Engineer: The target is a CdiI immunity protein domain-containing protein from Chlamydiota. Its site is mostly helical, with some loop residues, and the binder is a nanobody, numbered sequentially along its chain.

Target sequence: MDIDREQILISVLETIEGISDKEYQKRVWIRGVGPECDDFDETVCNFFGDGNPLIENYKDFGITESQYHLLVKFRDEFNDFCRGPALEYYLPQLFIDTPEWGKIMEMAKEVLKAFNFHKE

Starting nanobody: QVQLVESGGGLVQAGGSLRLSCAASGFTFDGPLMAWFRRAPGKEREFVAAINWGRGTTYYTDSVKGRFTISRDHAKNTVSLQMNSLRPEDTAVYYCARFDLLVDSEFRGFIEYWGQGTRVTVSA

This is the structural model for those sequences.
């Protein structure tokens, strides 16, 4: 895996980390506090923009079969959320505490665990 | 051109009521999400209530449930917030907001429109 592919993988995992972290979402997406320039729509764009090519070419990224299957499962569930509940709720203020979003966050945590991705 | 104009703010004693109104124009299709946010002195703007213009589904932050009611009037093109049992903690500038989804099946986003706000002061 070359440097550019490693950077793409790290970027995707950082995006998934934001999706897994409700306190980050409250601070950044909802309150707009801190140095981060991010929101839910930007997160969606970033995840699919880098995540779809990564999934389609996963062997080039040094990803195991088990990591790949978890990432695909997460991508599909997140896509379903974005095409359904997210369009009904519009805002993170309205969906962040819903069971549907809770499922997405738990799946994001499972992906991060499978990649041993920890930011402390 | 979308323009949001709030009215109905003022000074009221605790336990009292106020009704905020927001004149909203420029709706052409399914309609937007319409919302009320508020900003108390020294605090970030926070969500209060929302209504889906087309479906009529309503949403409330926990601290106002049972006391505030958001409603829409299609004929007058307005959104209202009935605020009952007001508390000093409800003191804030209240903003009407409108969120329009961008039309793109591959891309989720929205355009935000904000009013200038109307001041609500609740005295003890």
């Amino acid at each position: 895996m070359d440097i550019d592919r490693e950077q793409i993988l790290i970027s995707v995992l950082e995006t998934i980390e934001g999706i897994s972290d409700k306190e980050y979402q409250k601070r950044v997406w909802i309150r707009g506090v801190g140095p981060e320039c991010d929101d839910f729509d930007e997160t969606v764009c970033n995840f699919f923009g880098d995540g779809n090519p990564l999934i389609e070419n996963y062997k080039d990224f040094g990803i195991t079969e088990s990591q790949y299957h978890l990432l695909v499962k997460f991508r599909d569930e997140f896509n379903d959320f974005c095409r359904g509940p997210a369009l009904e709720y519009y805002l993170p203020q309205l969906f962040i505490d819903t069971p549907e979003w809770g499922k997405i966050m738990e799946m994001a945590k499972e992906v991060l665990k499978a990649f041993n991705f920890h930011k402390e | 051109q979308v323009q949001l104009v709030e009215s109905g703010g003022g000074l009221v004693q605790a336990g009292g009521s106020l009704r905020l109104s927001c004149a909203a124009s420029g709706f052409t299709f399914d309609g937007p999400l319409m919302a009320w946010f508020r900003r108390a002195p020294g605090k970030e703007r926070e969500f209060v209530a929302a209504i889906n213009w087309g479906r009529g589904t309503t949403y409330y932050t926990d601290s106002v449930k049972g006391r505030f009611t958001i409603s829409r009037d299609h004929a007058k093109n307005t959104v209202s917030l009935q605020m009952n049992s007001l508390r000093p903690e409800d003191t804030a500038v209240y903003y009407c907001a409108r969120f329009d989804l961008l039309v793109d099946s591959e891309f989720r986003g929205f355009i935000e429109y904000w009013g200038q706000g109307t001041r609500v002061t609740v005295s003890a």

Analyst: Every structure and outcome here is computed, and none rests on a binding measurement.

Engineer: The starting nanobody is the incumbent, the design to beat. How does Glu106Asp in CDR3 compare?

Analyst: It comes out behind in the prediction. Glu106 only grazes the target's Arg83, and the variant has no reliable pose. Aspartate keeps the charge with less reach, but so faint a contact does not explain the loss.

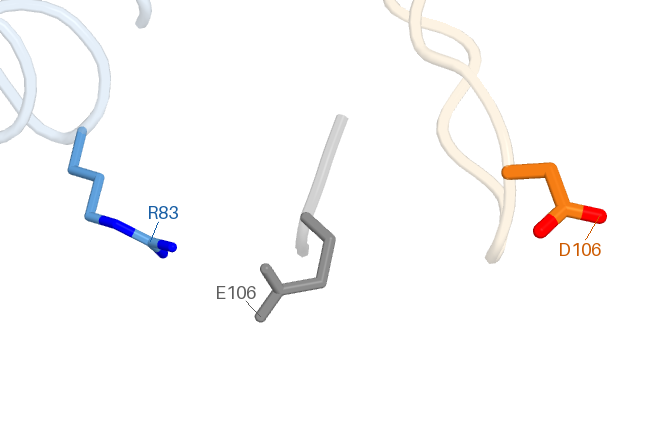
Glu106Asp overlaid on the incumbent's pose near target Arg83, with the old side chain gray, the new one orange and target residues blue. Each close-up shows one of several predicted models, with close polar atoms joined by dashes; some don't hold up in repeat predictions, and the text doesn't count them.

Engineer: What about Tyr59Leu in CDR2?

Analyst: It is expected to be a weaker binder. Tyr59 hydrogen-bonds to target Glu88 and rests against target Tyr89 and Leu94. The variant cannot be placed with confidence, perhaps because leucine lacks the ring and its hydroxyl.

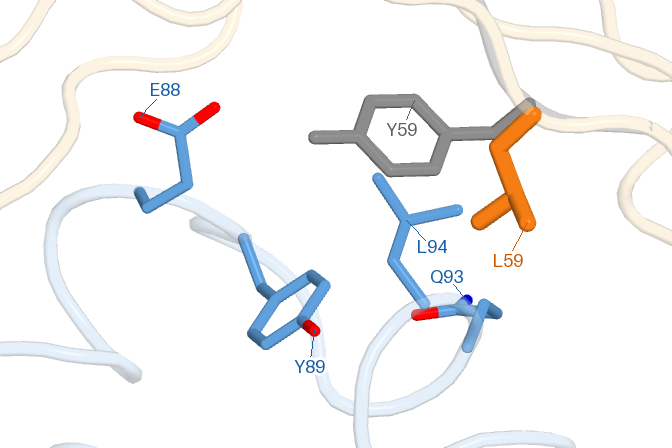
Tyr59Leu overlaid on the incumbent's pose, with target Glu88, Tyr89 and Leu94.

Engineer: And Arg108Gly in CDR3?

Analyst: That underperforms in silico. Arg108 lies against target Phe40, Leu87 and Tyr90, forms a salt bridge with target Asp41 and hydrogen-bonds to the Tyr90 backbone. Glycine has no side chain for any of this, which probably explains its uncertain pose.

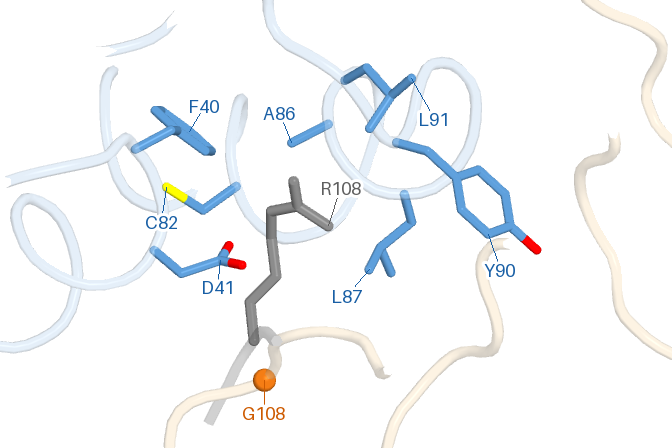
Arg108Gly overlaid on the incumbent's pose, with target Phe40, Asp41, Leu87 and Tyr90.

Engineer: How does Gly109Ser, next door, fare?

Analyst: It comes out ahead in the prediction and becomes the incumbent. Serine, like glycine, only brushes target Asp41, and the binder's Arg108 loses its packing against target Tyr90. The contacts leave the gain unexplained, though serine may steady the loop.

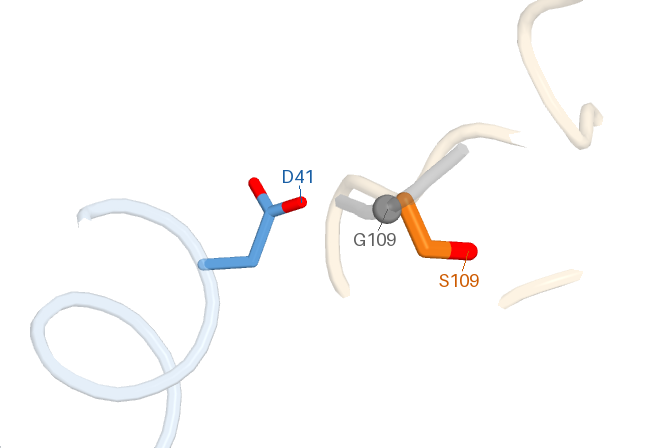
Gly109Ser beside target Asp41.

Engineer: What does Ser109Lys do at that same position?

Analyst: The variant is less likely to bind, by the model, so serine stays. Lysine skims target Cys45 as well as Asp41 but forms no salt bridge. It seems to add length and charge without gaining a partner.

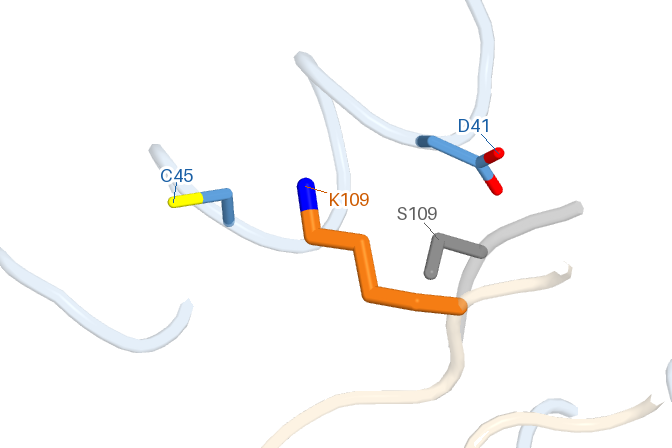
Ser109Lys near target Asp41 and Cys45.

Engineer: In CDR1, what comes of Leu33Met?

Analyst: It falls far behind in the prediction. Leu33 nestles against Tyr90, Leu91 and Leu94, a hydrophobic patch on the target, whereas methionine yields no dependable pose. Methionine is also hydrophobic, so leucine's branched shape may be what matters.

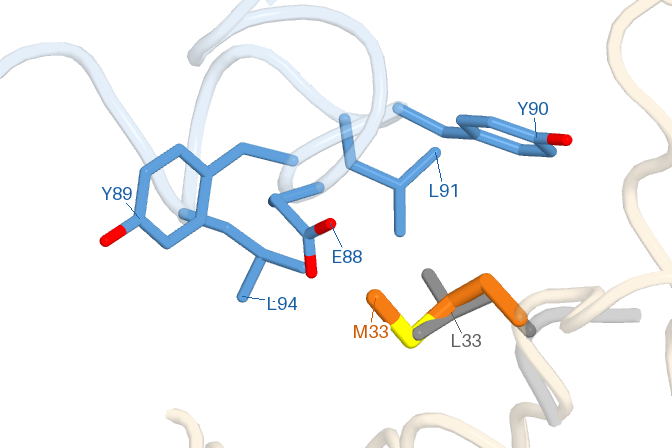
Leu33Met with target Tyr90, Leu91 and Leu94.

Engineer: And an aromatic ring there, Leu33Phe?

Analyst: That is expected to be a much weaker binder. No convincing pose replaces leucine's fit against the patch, and the rigid ring may be too bulky for the space.

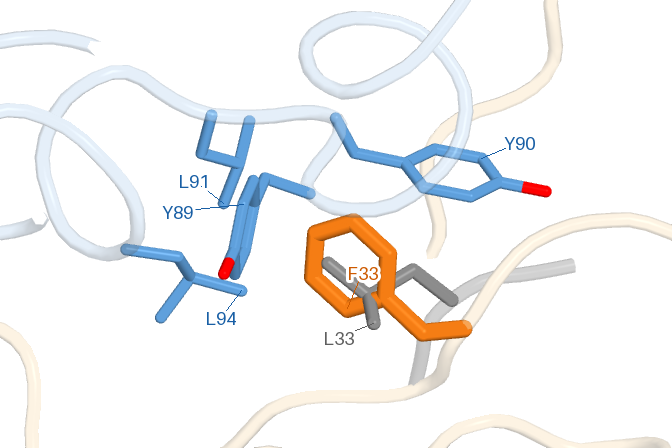
Leu33Phe overlaid on the incumbent's pose, with target Tyr90, Leu91 and Leu94.

Engineer: How does the trial of Phe99Leu in CDR3 go?

Analyst: It underperforms badly in silico. Phe99 presses on target Leu91, and with leucine the binder's placement is uncertain. The smaller side chain plausibly cannot fill the ring's space.

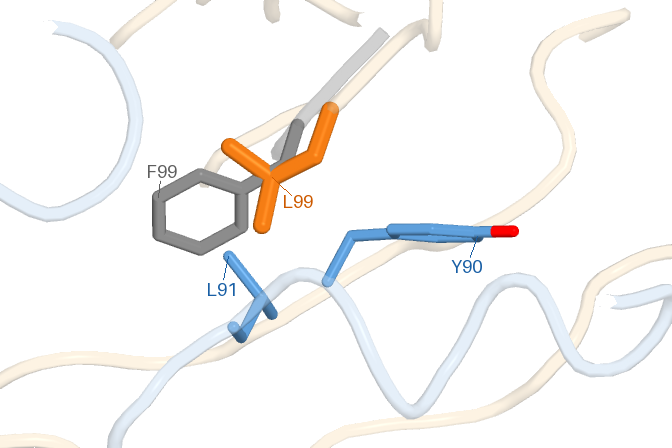
Phe99Leu near target Tyr90 and Leu91.

Engineer: What about a charge instead, Phe99Lys?

Analyst: By the model, it is less likely to bind. The pose shifts, and lysine trades the contact with target Leu91 for a salt bridge to target Asp41, plus packing and a backbone hydrogen bond with target Tyr90. The binder's Ala35 and Phe37 now meet Tyr90, but its Gly31 loses a hydrogen bond there, and its Leu33 leaves target Leu91 and Leu94 for Glu88. The new contacts apparently do not repay the lost hydrophobic fit.

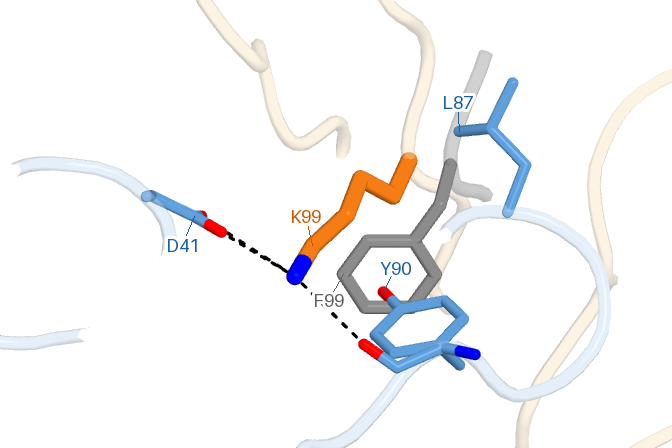
Phe99Lys with target Asp41, Leu87 and Tyr90, the old binder overlaid on the new pose.

Engineer: Back in CDR1, what happens with Pro32Tyr?

Analyst: The prediction puts it far behind. Pro32 makes only glancing contact with target Tyr90, and the variant has no trustworthy pose. Proline may shape the loop that presents Leu33, or tyrosine may simply not fit.

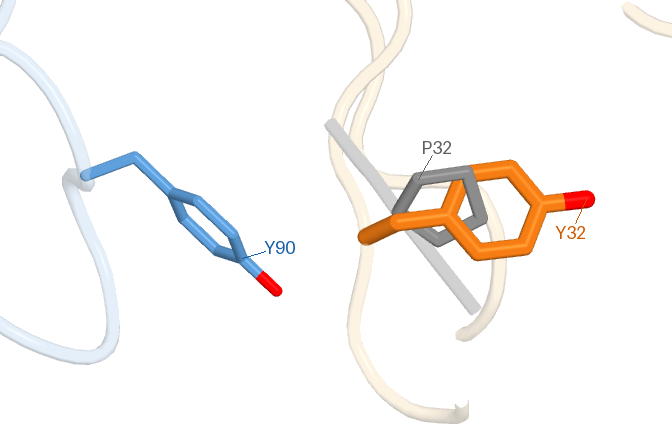
Pro32Tyr overlaid on the incumbent's pose beside target Tyr90.

Engineer: And the substitution Leu33Lys?

Analyst: It is far less likely to bind, by the model. Leucine's packing gives way to an unresolved pose, probably because burying a charge against target Leu91 and Leu94 is costly.

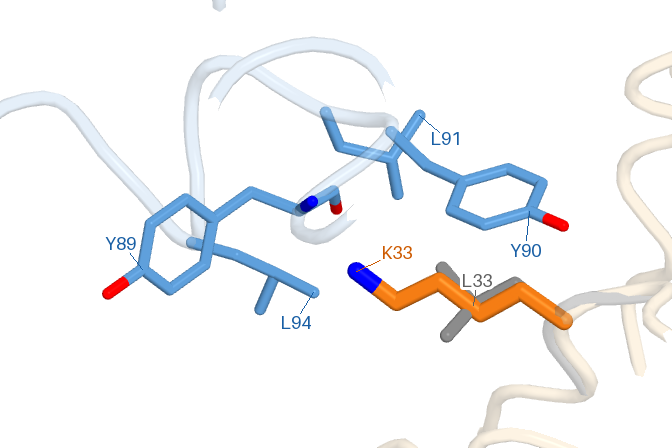
Leu33Lys overlaid on the incumbent's pose, with target Tyr90, Leu91 and Leu94.

Engineer: Where does Tyr59Val in CDR2 land?

Analyst: Far behind in the prediction. In this incumbent, Tyr59 leans on target Tyr89 and Leu94 without the earlier hydrogen bond, and valine gives no reliable pose. Together with Tyr59Leu, that suggests the ring's reach and broad surface matter.

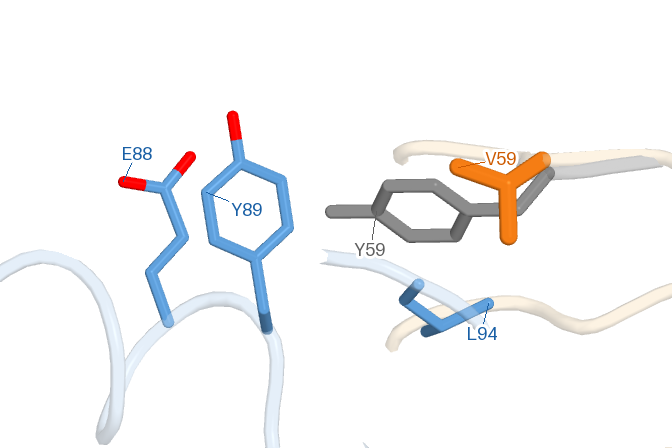
Tyr59Val overlaid on the incumbent's pose, with target Glu88, Tyr89 and Leu94.

Engineer: What does Leu101Phe do in CDR3?

Analyst: A much weaker binder is expected. Leu101 sits against target Leu87, while the phenylalanine variant cannot be placed reliably. A larger ring may crowd that helical surface.

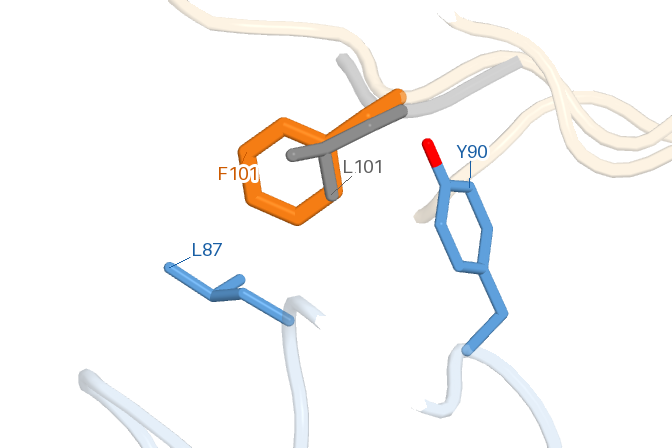
Leu101Phe overlaid on the incumbent's pose, with target Leu87 and Tyr90.

Engineer: How about swapping isomers in CDR1, with Leu33Ile?

Analyst: It underperforms by a wide margin in silico. Leucine's contacts with the hydrophobic patch are again replaced by an uncertain pose. Isoleucine is the same size but branches nearer the backbone, which points to a strict shape requirement.

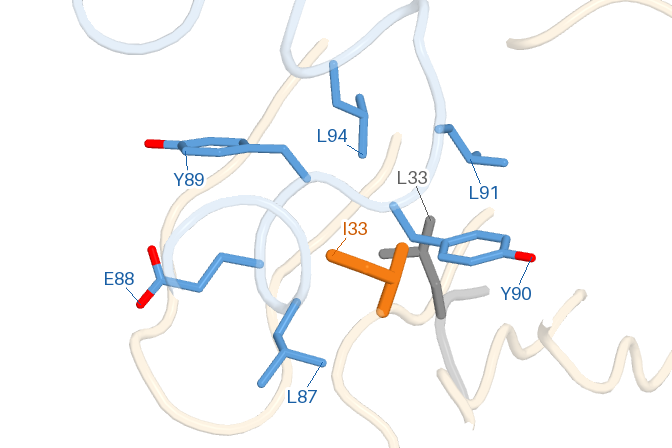
Leu33Ile with target Tyr90, Leu91 and Leu94.

Engineer: And Ser105Gly in CDR3?

Analyst: This one is more likely to bind, by the model, and takes over as incumbent. Ser105 has no consistent target contact, and glycine merely grazes target Arg83. Nearby, the binder's Val103 gains packing against target Leu87. Its Arg108 settles against target Asp41 and exchanges packing on target Ala86 for a hydrogen bond to that residue's backbone. Glycine's flexibility may let these neighbours seat better.

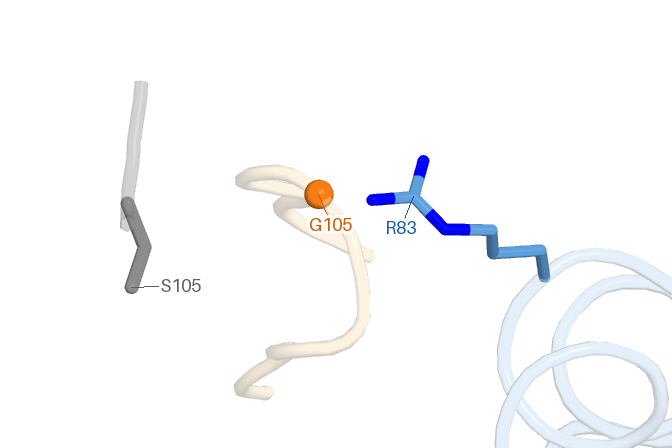
Ser105Gly near target Arg83, the old binder overlaid on the new pose.

Engineer: What comes of Phe110Leu, further along that loop?

Analyst: It outperforms the incumbent in silico and is carried forward. Leucine keeps phenylalanine's packing against target Tyr90 and Leu91, and its backbone gains a hydrogen bond to target Asp41. The binder's Glu106 adds one to target Asn52, although its Val103 loses touch with target Leu87. A smaller hydrophobic side chain may let the backbone approach more closely.

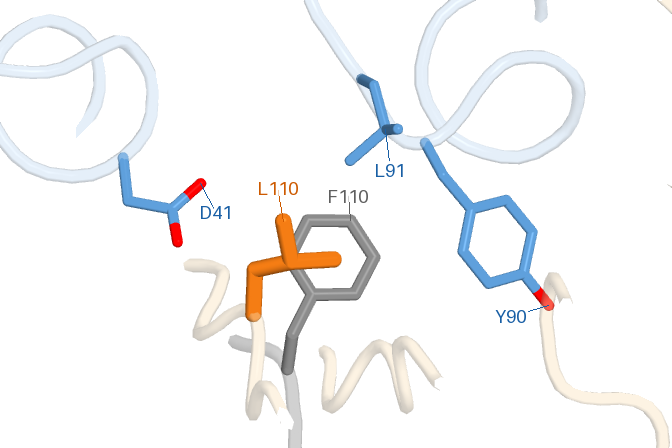
Phe110Leu with target Asp41, Tyr90 and Leu91.

Engineer: How does an acidic residue in CDR1, Leu33Glu, compare?

Analyst: It is expected to be a far weaker binder. Glutamate keeps contact with target Tyr90 but gives up Leu91 and Leu94, and the binder's Leu110 also loses Leu91. The binder's Arg55 and Arg108 gain packing against target Glu88 and Val44 respectively, apparently too little to offset a charge at the hydrophobic patch.

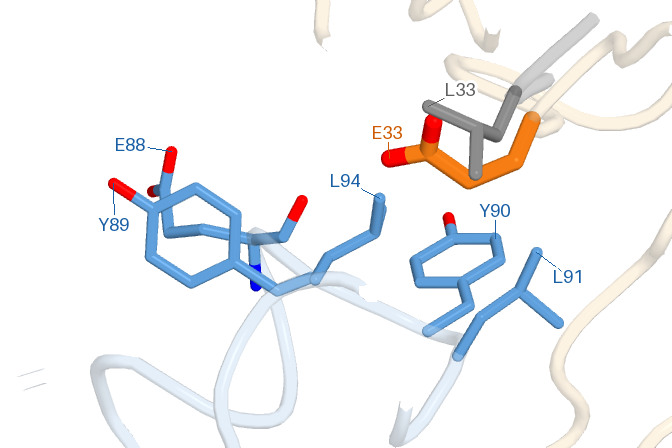
Leu33Glu with target Tyr90, Leu91 and Leu94.

Engineer: And Leu110Tyr in CDR3?

Analyst: It comes out far behind in the prediction. Tyrosine still meets target Leu91, but loses target Tyr90 and the backbone hydrogen bond to target Asp41. The binder's Glu106 parts from target Phe48 and Asn52, and its Arg108 packs against target Leu87 in place of Asp41. Since leucine also beats phenylalanine, an aromatic ring may be too large here.

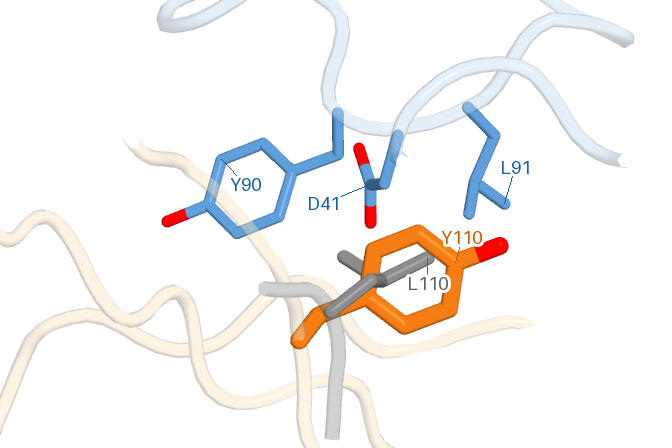
Leu110Tyr with target Asp41, Tyr90 and Leu91.

Engineer: Which design is best overall?

Analyst: The one combining Gly109Ser, Ser105Gly and Phe110Leu. It is expected to be a much stronger binder than the start, and its interface is predicted with confidence.

Final sequence: QVQLVESGGGLVQAGGSLRLSCAASGFTFDGPLMAWFRRAPGKEREFVAAINWGRGTTYYTDSVKGRFTISRDHAKNTVSLQMNSLRPEDTAVYYCARFDLLVDGEFRSLIEYWGQGTRVTVSA

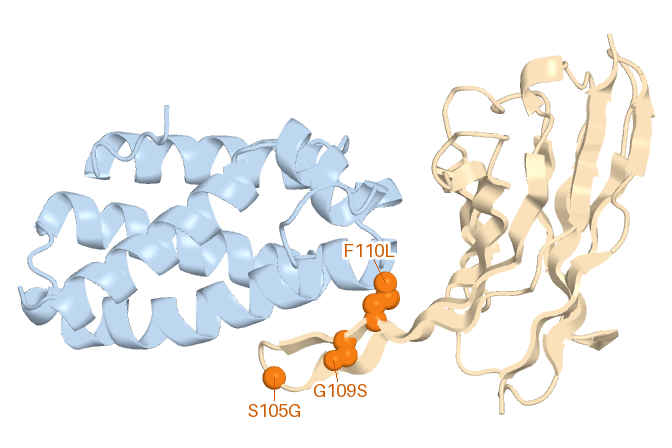
The final complex, with the target pale blue, the binder pale orange and the Ser105Gly, Gly109Ser and Phe110Leu positions as orange spheres.

Engineer: So what does this target want from a binder?

Analyst: The predictions favor closely fitted hydrophobic side chains over the target's stretch from Leu87 to Leu94. On the binder, that means leucine at 33, 101 and 110, tyrosine at 59 and phenylalanine at 99. Beside them, they favor Arg108 paired with target Asp41, Glu106 reaching target Phe48 and Asn52, glycine at 105, serine at 109 and proline at 32. The binder's framework Phe47 also meets target Gln93 and Leu94, and its Arg55 forms a salt bridge with target Glu88, though neither position is varied.

They count against charges at binder positions 33 and 99, lysine at 109, smaller aliphatic residues at 59 and 99, and aromatic rings at 32, 33, 101 and 110. Hydrophobicity alone appears insufficient: at 33, even methionine and isoleucine are predicted to be poor stand-ins for leucine.